Notes on a minibinder for a dioxygenase beta subunit

The target is the beta subunit of 3-phenylpropionate/cinnamic acid dioxygenase from Halobacteria.

Target sequence: MSQRATQKSDHELHYECVSFYNHEAELLDTKELEQWLELMTEDIRYDMPLRVTRDRGSDRSEFSDEGFNYREDWSTLEARIERFQSEFAWSEDPPTRTRHFVSNVRVKDVDGDEISVKNNLLLFLAQGEEADGTTISAERHDVLRRVDGELKLAERDIRLDHTVLPMKNISVFF

Starting binder: SPEFDKKESALFIYEVLDKYAEAGAQQVFEVEDDGIVVQFKVEKEPEEMMEEFRKFFEERGYKVTFEENDEGIIRIRVSN

Predicted complex (target, then binder):
Amino acid sequence: MSQRATQKSDHELHYECVSFYNHEAELLDTKELEQWLELMTEDIRYDMPLRVTRDRGSDRSEFSDEGFNYREDWSTLEARIERFQSEFAWSEDPPTRTRHFVSNVRVKDVDGDEISVKNNLLLFLAQGEEADGTTISAERHDVLRRVDGELKLAERDIRLDHTVLPMKNISVFF
Amino acid sequence: SPEFDKKESALFIYEVLDKYAEAGAQQVFEVEDDGIVVQFKVEKEPEEMMEEFRKFFEERGYKVTFEENDEGIIRIRVSN
């Protein structure tokens, strides 16, 4: 009884998480950034830890506990969105086209209203009329929190497969 | 000391990164309760960049420190 109920609940929760990521990806790719920010909790932690080269044989993580490419919160995410909208409003060139491919969604833990989820992100970027694009690869470690019956993003830890990003400002969201 | 305005500070810093940072180099942007740490490789005009940074934050009552190396990497700490 409880094991069967847990299995059904696990599959339903997994589908709900996939639906969250599909909705998020659409908002990001259509530049509905205010609506995207509304998917966050007000205490959002939005981190991209530094990739660290370790000595051979080390059992330490390839990511730093002490340094970040980006460590952001609601206020700084809001600032990035405001900057993007300002640049778009006066620029004659279209913004960078993005495509967020989210896959391999894995529910790792459920603790009260919080769900720990990992997923893979493949982000394609294209600018202007260039034939080429750029691909960014990462694993995201998320905490989704149920707020008034809806899932919201409370934590995102972005584990890049790259040591650096190809742009000189961070105009995209992961 | 004044309360640290994260949003206004981040807006300015993102503009500095767009204007002065070298693409493809490692960057640091870390928000803290009472400040921001940013680190990047400066592509051009490091003195002009530092003057803009100092003016903006010191006019607002914040402390700004710079640590520059011979390779053009600058670490900047802003705090109230």

All structures and effects on binding here are computed predictions, not measurements.

Introduced into the starting binder, our first reference, Tyr14Lys gives a predicted affinity that is severely compromised. The tyrosine, on the binder's first helix, hydrogen-bonds to target Glu72 and rests against Ala79, Arg80 and Ile170. With lysine, no reliable placement of the binder emerges. A flexible, charged chain probably cannot fill the ring's place.

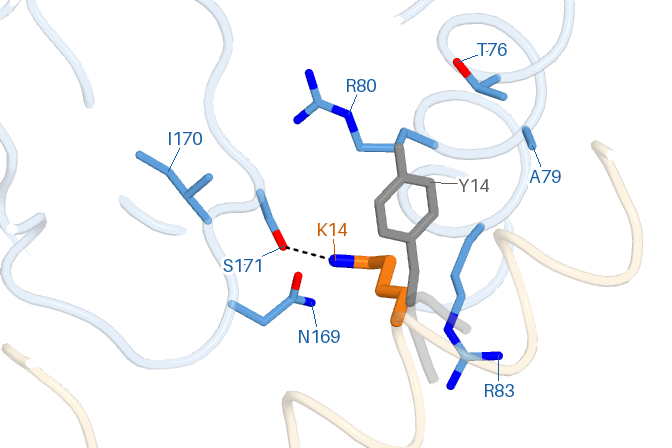
Tyr14Lys near target Ala79, Arg80 and Ile170, with the old side chain gray, the new one orange and target residues blue. Only one of the repeated predictions is pictured each time, with dashes for its possible hydrogen bonds; the text counts only contacts that most of the models share.

What Glu43Tyr does to predicted binding is weaken it greatly. This binder loop glutamate forms a salt bridge with target Lys168, whereas tyrosine finds no lasting partner. Binder Asp18 takes up Lys168, but binder residues 27 and 29 lose their backbone bonds to target Asn69. The acid may help position the wider interface.

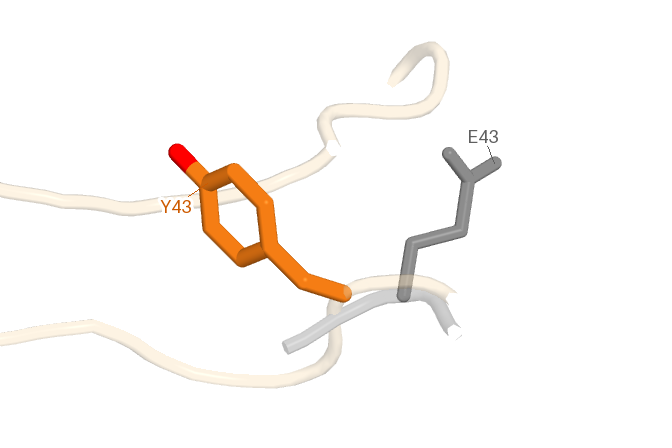
Glu43Tyr, with the old binder laid onto the new pose and no target residue near enough to draw.

Here Asp18Glu, Gln27Glu and Val28Ile are examined together. Predicted binding is enhanced. In the binder's helix, residue 18 gives up target Arg83 and Asn169 but keeps its backbone bond to Lys168. In the loop, Glu27 retains a backbone bond to target Asn69, lies against Lys168 and Asn169, and bonds to the Asn169 backbone. Ile28, like valine, only grazes the target. An acid beside Lys168 is plausibly favorable, though no change is isolated. All three carry forward into the new reference.

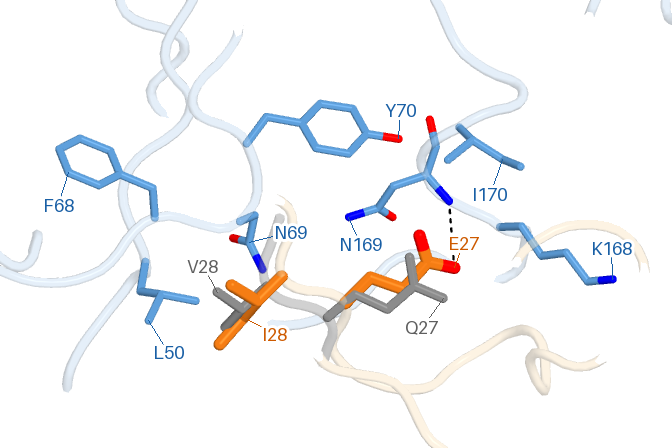
Gln27Glu and Val28Ile near target Leu50, Asn69, Lys168 and Asn169.

Introduced together, Glu27Lys, Ile28Val and Phe29Asp give a sharply reduced predicted affinity. In the reference, Phe29 on the binder's first strand pairs its backbone with target Asn69 and Arg71, while its ring meets Tyr70, Glu72 and Thr76. The variant has no dependable bound arrangement. Placing a base by target Lys168 and an acid by Glu72 could both be costly.

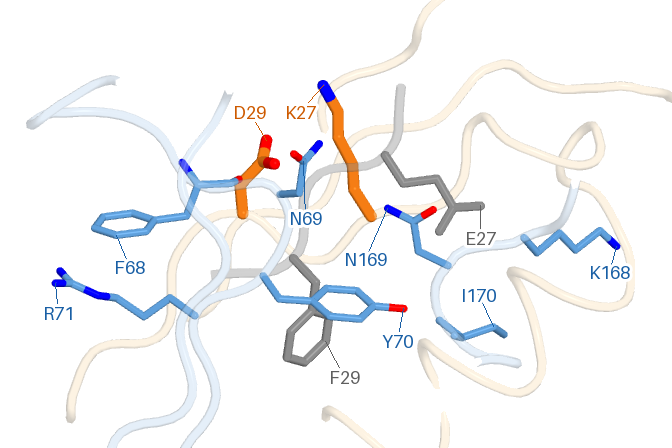
Phe29Asp and Glu27Lys, laid onto the earlier pose, near target Tyr70, Arg71 and Lys168.

What Phe29Leu does to modelled binding is weaken it substantially. Leucine preserves the backbone pairing and touches target Tyr70, but misses Glu72 and Thr76. Binder Val31 also loses its backbone bond to target Arg71 and its contacts with Glu72 and Asp73. Hydrophobicity alone seems insufficient here without the ring's shape.

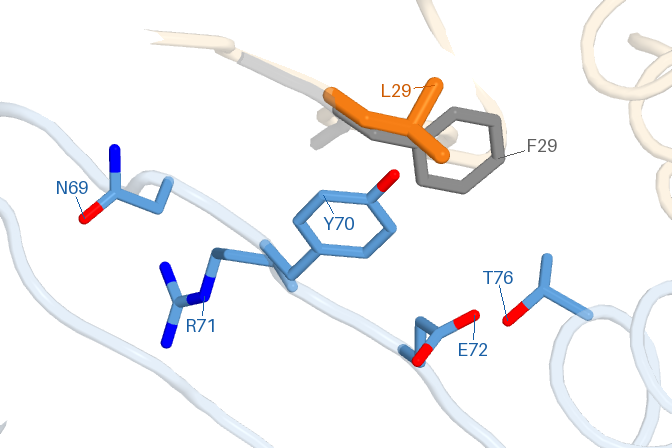
Phe29Leu beside target Tyr70, Glu72 and Thr76.

The next step examines Lys19Arg, Gln26Leu and Glu30Arg. Predicted binding is diminished, and the binder settles differently. Residue 19 goes from brushing target Lys168 to having no stable partner. Loop residue 26 trades target Leu50 for Tyr70 and Met167. On the strand, residue 30 loses its hydrogen bond to the target Phe68 backbone and touches only Arg71, where two positive charges may be a poor match.

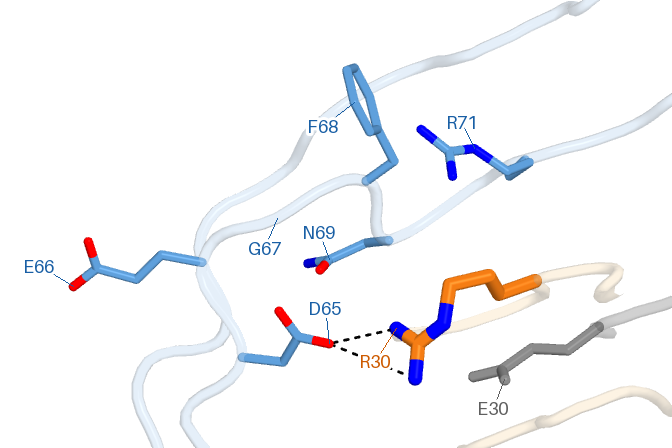
Glu30Arg near target Phe68, Asn69 and Arg71.

Introduced into the binder, Glu18Trp, Glu27Thr and Val31Met give a lower predicted affinity. Tryptophan reaches target Phe88, Ser91 and Ile170. However, Thr27 loses the glutamate's hydrogen bonds, and Met31 keeps only target Thr76, dropping the backbone pairing with Arg71. The added hydrophobic surface apparently does not repay the losses along the loop and strand.

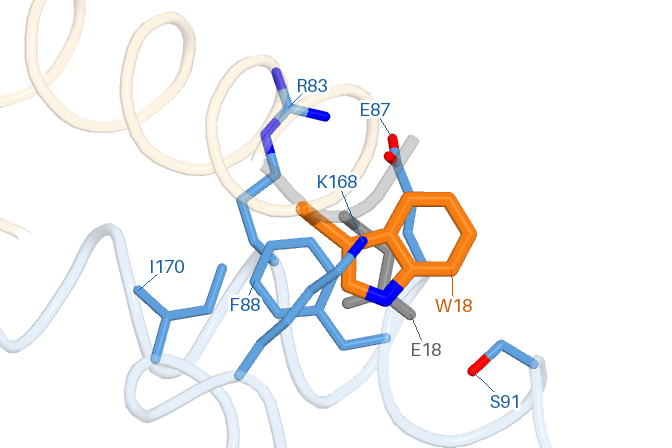
Glu18Trp near target Phe88, Ser91 and Ile170.

What Tyr14Phe, Glu27Ala and Ile28Phe do to predicted binding is weaken it markedly. Phe14 still lies against target Ala79, Arg80 and Ile170, but lacks the tyrosine's hydrogen bonds to Glu72 and the Thr76 backbone. Ala27 holds only a backbone bond to target Asn169. Phe28 gains target Phe68, which binder Glu30 loses. The missing hydroxyl is a reasonable suspect, although this step cannot single it out.

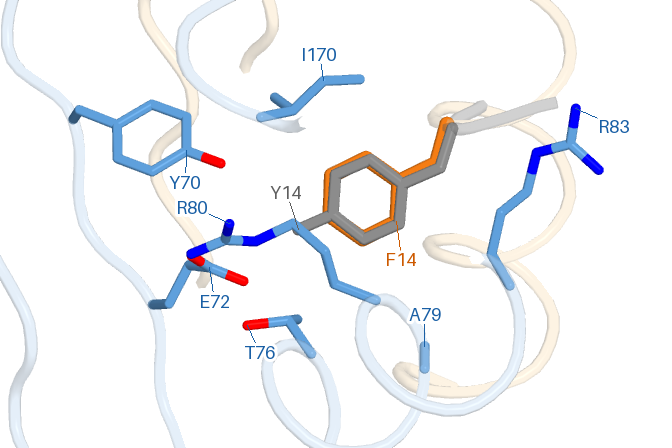
Tyr14Phe among target Glu72, Thr76, Ala79, Arg80 and Ile170.

Here Gln26Tyr is examined. Predicted binding is strongly diminished by it. The glutamine in the binder's loop leans on target Leu50, while tyrosine leaves that residue and just skims Val164. So small a difference in contacts does not explain so large a drop.

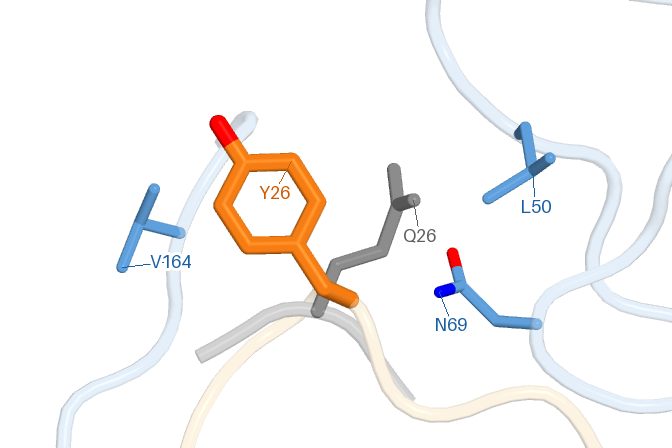
Gln26Tyr near target Leu50, Asn69 and Val164.

Introduced into the binder, Tyr14Glu gives a predicted affinity that is badly compromised. The tyrosine's ring contacts and hydrogen bonds give way to a complex that cannot be modelled with confidence. Glutamate could be repelled by target Glu72, but lysine fares poorly too, so loss of the aromatic side chain is the likelier common cause.

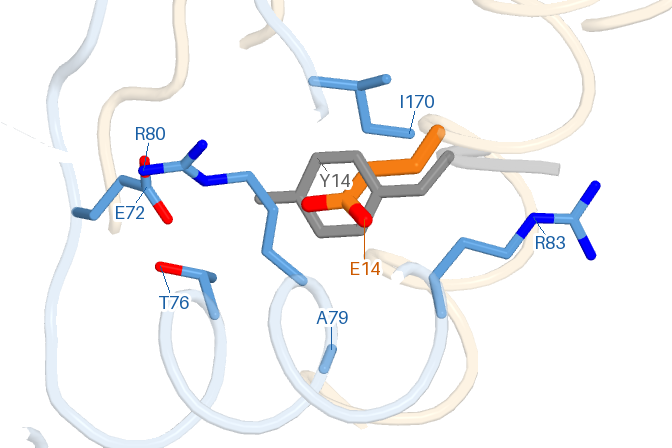
Tyr14Glu near target Glu72, Arg80 and Ile170.

What Lys6Val, Glu27Gly and Phe29Asp do to computed binding is weaken it greatly. In the binder's helix, Val6 still touches target Ser75 but cannot make the lysine's salt bridge with Asp73. Gly27 keeps only a backbone link to target Asn69. Asp29 abandons the ring's site and bonds to the target Phe68 backbone, while binder Ile28 takes over pairing with Arg71. The strand appears to slip out of register.

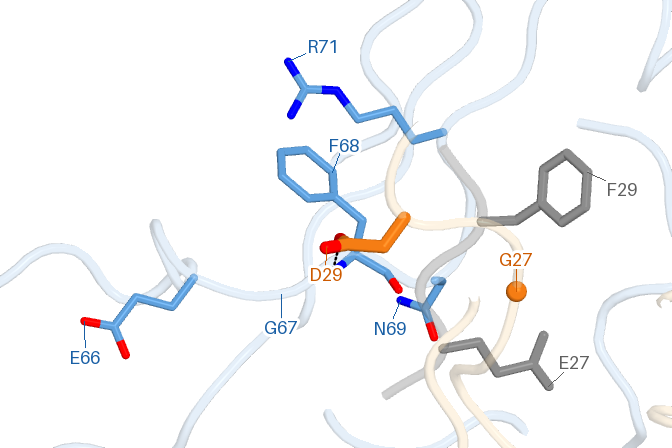
Phe29Asp and Glu27Gly near target Phe68, Asn69 and Arg71, with the old binder laid onto the new pose.

This step examines Phe29Tyr. Predicted binding is heavily diminished by it. Tyrosine keeps the backbone pairing and the contacts with target Tyr70 and Glu72, but loses Thr76. As with leucine, binder Val31 loses its bond to target Arg71. The site seems to demand a close fit, with little tolerance even for an added hydroxyl.

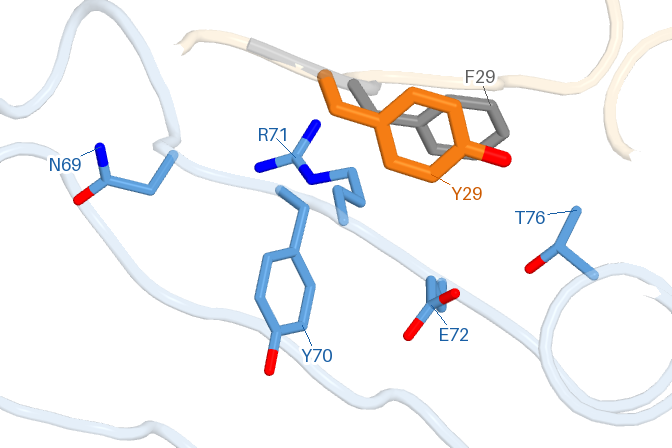
Phe29Tyr beside target Tyr70, Glu72 and Thr76.

Introduced along the binder's helix, Lys6Ser, Leu11Ser and Glu18Thr give a much lower predicted affinity. Ser6 hydrogen-bonds to target Ser75 but forfeits the Asp73 salt bridge. Where Leu11 covers target Ala79 and Arg83, serine hardly reaches Ala79. Thr18 preserves the backbone bond to target Lys168. Together, the shorter side chains probably leave the helix loosely seated.

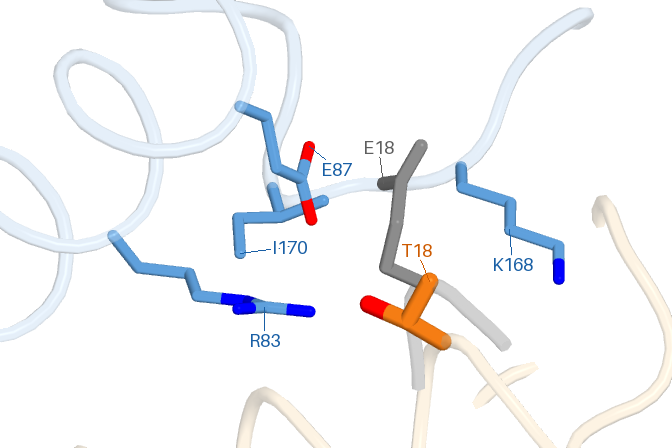
Glu18Thr near target Arg83, Glu87 and Lys168.

What Val31Ala does to predicted binding is strengthen it. Alanine keeps the strand's backbone bond to target Arg71 while shedding the valine's contacts with Glu72, Asp73 and Thr76. Binder Lys6 now nestles against target Asp73 and Thr76, and binder Tyr14 against Thr76. A smaller side chain may let the helix sit closer, consistent with the lost helix contacts in the Met31 variant. Ala31 carries forward into the new reference.

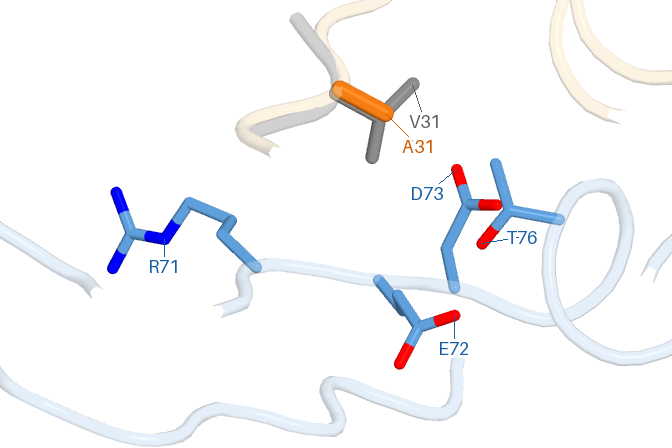
Val31Ala beside target Arg71, Glu72, Asp73 and Thr76.

Here Glu18His, Gln26Met and Phe29Gln are examined. Predicted binding is greatly diminished, and the binder moves on the target. His18 exchanges the backbone bond to target Lys168 for contact with Arg83. Met26 leaves target Leu50 for Asn69, Tyr70 and Ile170. Gln29 touches only target Arg71, with the backbone pairing gone. Removing the ring may again unseat the strand, though the other changes could contribute.

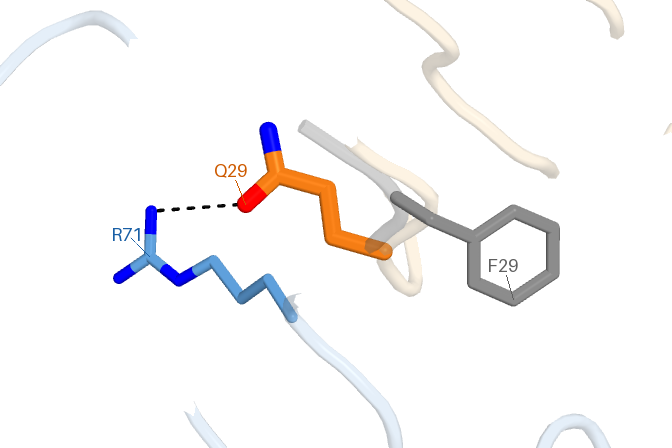
Phe29Gln near target Arg71, with the old binder laid onto the new pose.

Introduced into the binder, Ala25Ile, Phe29Thr and Glu30Ile give a predicted affinity far below that of the reference. Loop residue 25 makes only glancing contact before and after. Thr29 loses both the pairing and the ring's contacts, and residue 30 moves from target Phe68 and Arg71 to Thr76. Binder Ile28 now pairs with the target Phe68 backbone, suggesting another slip in register.

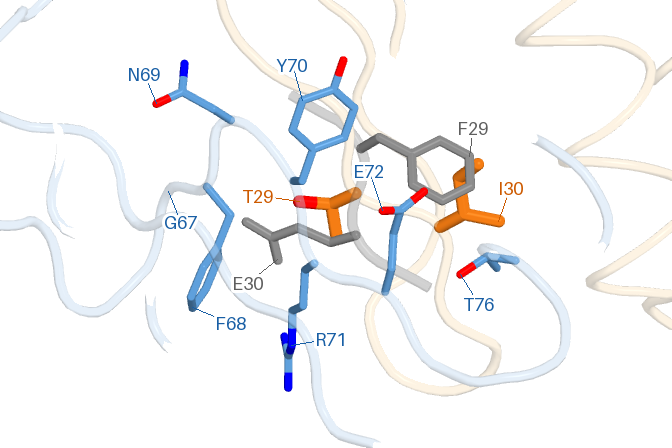
Phe29Thr and Glu30Ile near target Phe68, Arg71 and Thr76.

The best design overall carries Asp18Glu, Gln27Glu, Val28Ile and Val31Ala. It has a confidently modelled interface and is predicted to bind better than the starting binder.

Final binder: SPEFDKKESALFIYEVLEKYAEAGAQEIFEAEDDGIVVQFKVEKEPEEMMEEFRKFFEERGYKVTFEENDEGIIRIRVSN

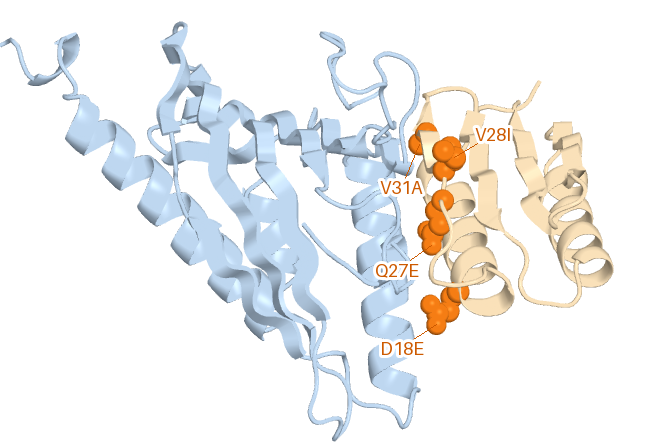
The final complex, with the target pale blue, the binder pale orange and side chains that differ from the start as orange spheres.

For this target, the predictions favor a binder strand paired with target Asn69 and Arg71, alongside a helix covering target Ser75 to Arg83. Two binder aromatics appear central: phenylalanine at 29, against target Tyr70, Glu72 and Thr76, and tyrosine at 14, between target Glu72, Arg80 and Ile170. At binder position 31, small alanine is preferred, apparently leaving room for the helix.

Around this core, the predictions favor keeping binder Glu43, which pairs with target Lys168 in the starting model, and Gln26 beside target Leu50. Support for binder Lys6 by target Asp73, Leu11 over Ala79, Glu18 and Glu27 by Lys168, Ile28 by Leu50, and Glu30 by Phe68 and Arg71 is less direct, since these positions change only in groups.

The predictions disfavor a charge at binder position 14, tyrosine at 26 or 43, and even conservative replacements at 29. New contacts are not expected to help when they come at the expense of the strand's backbone pairing.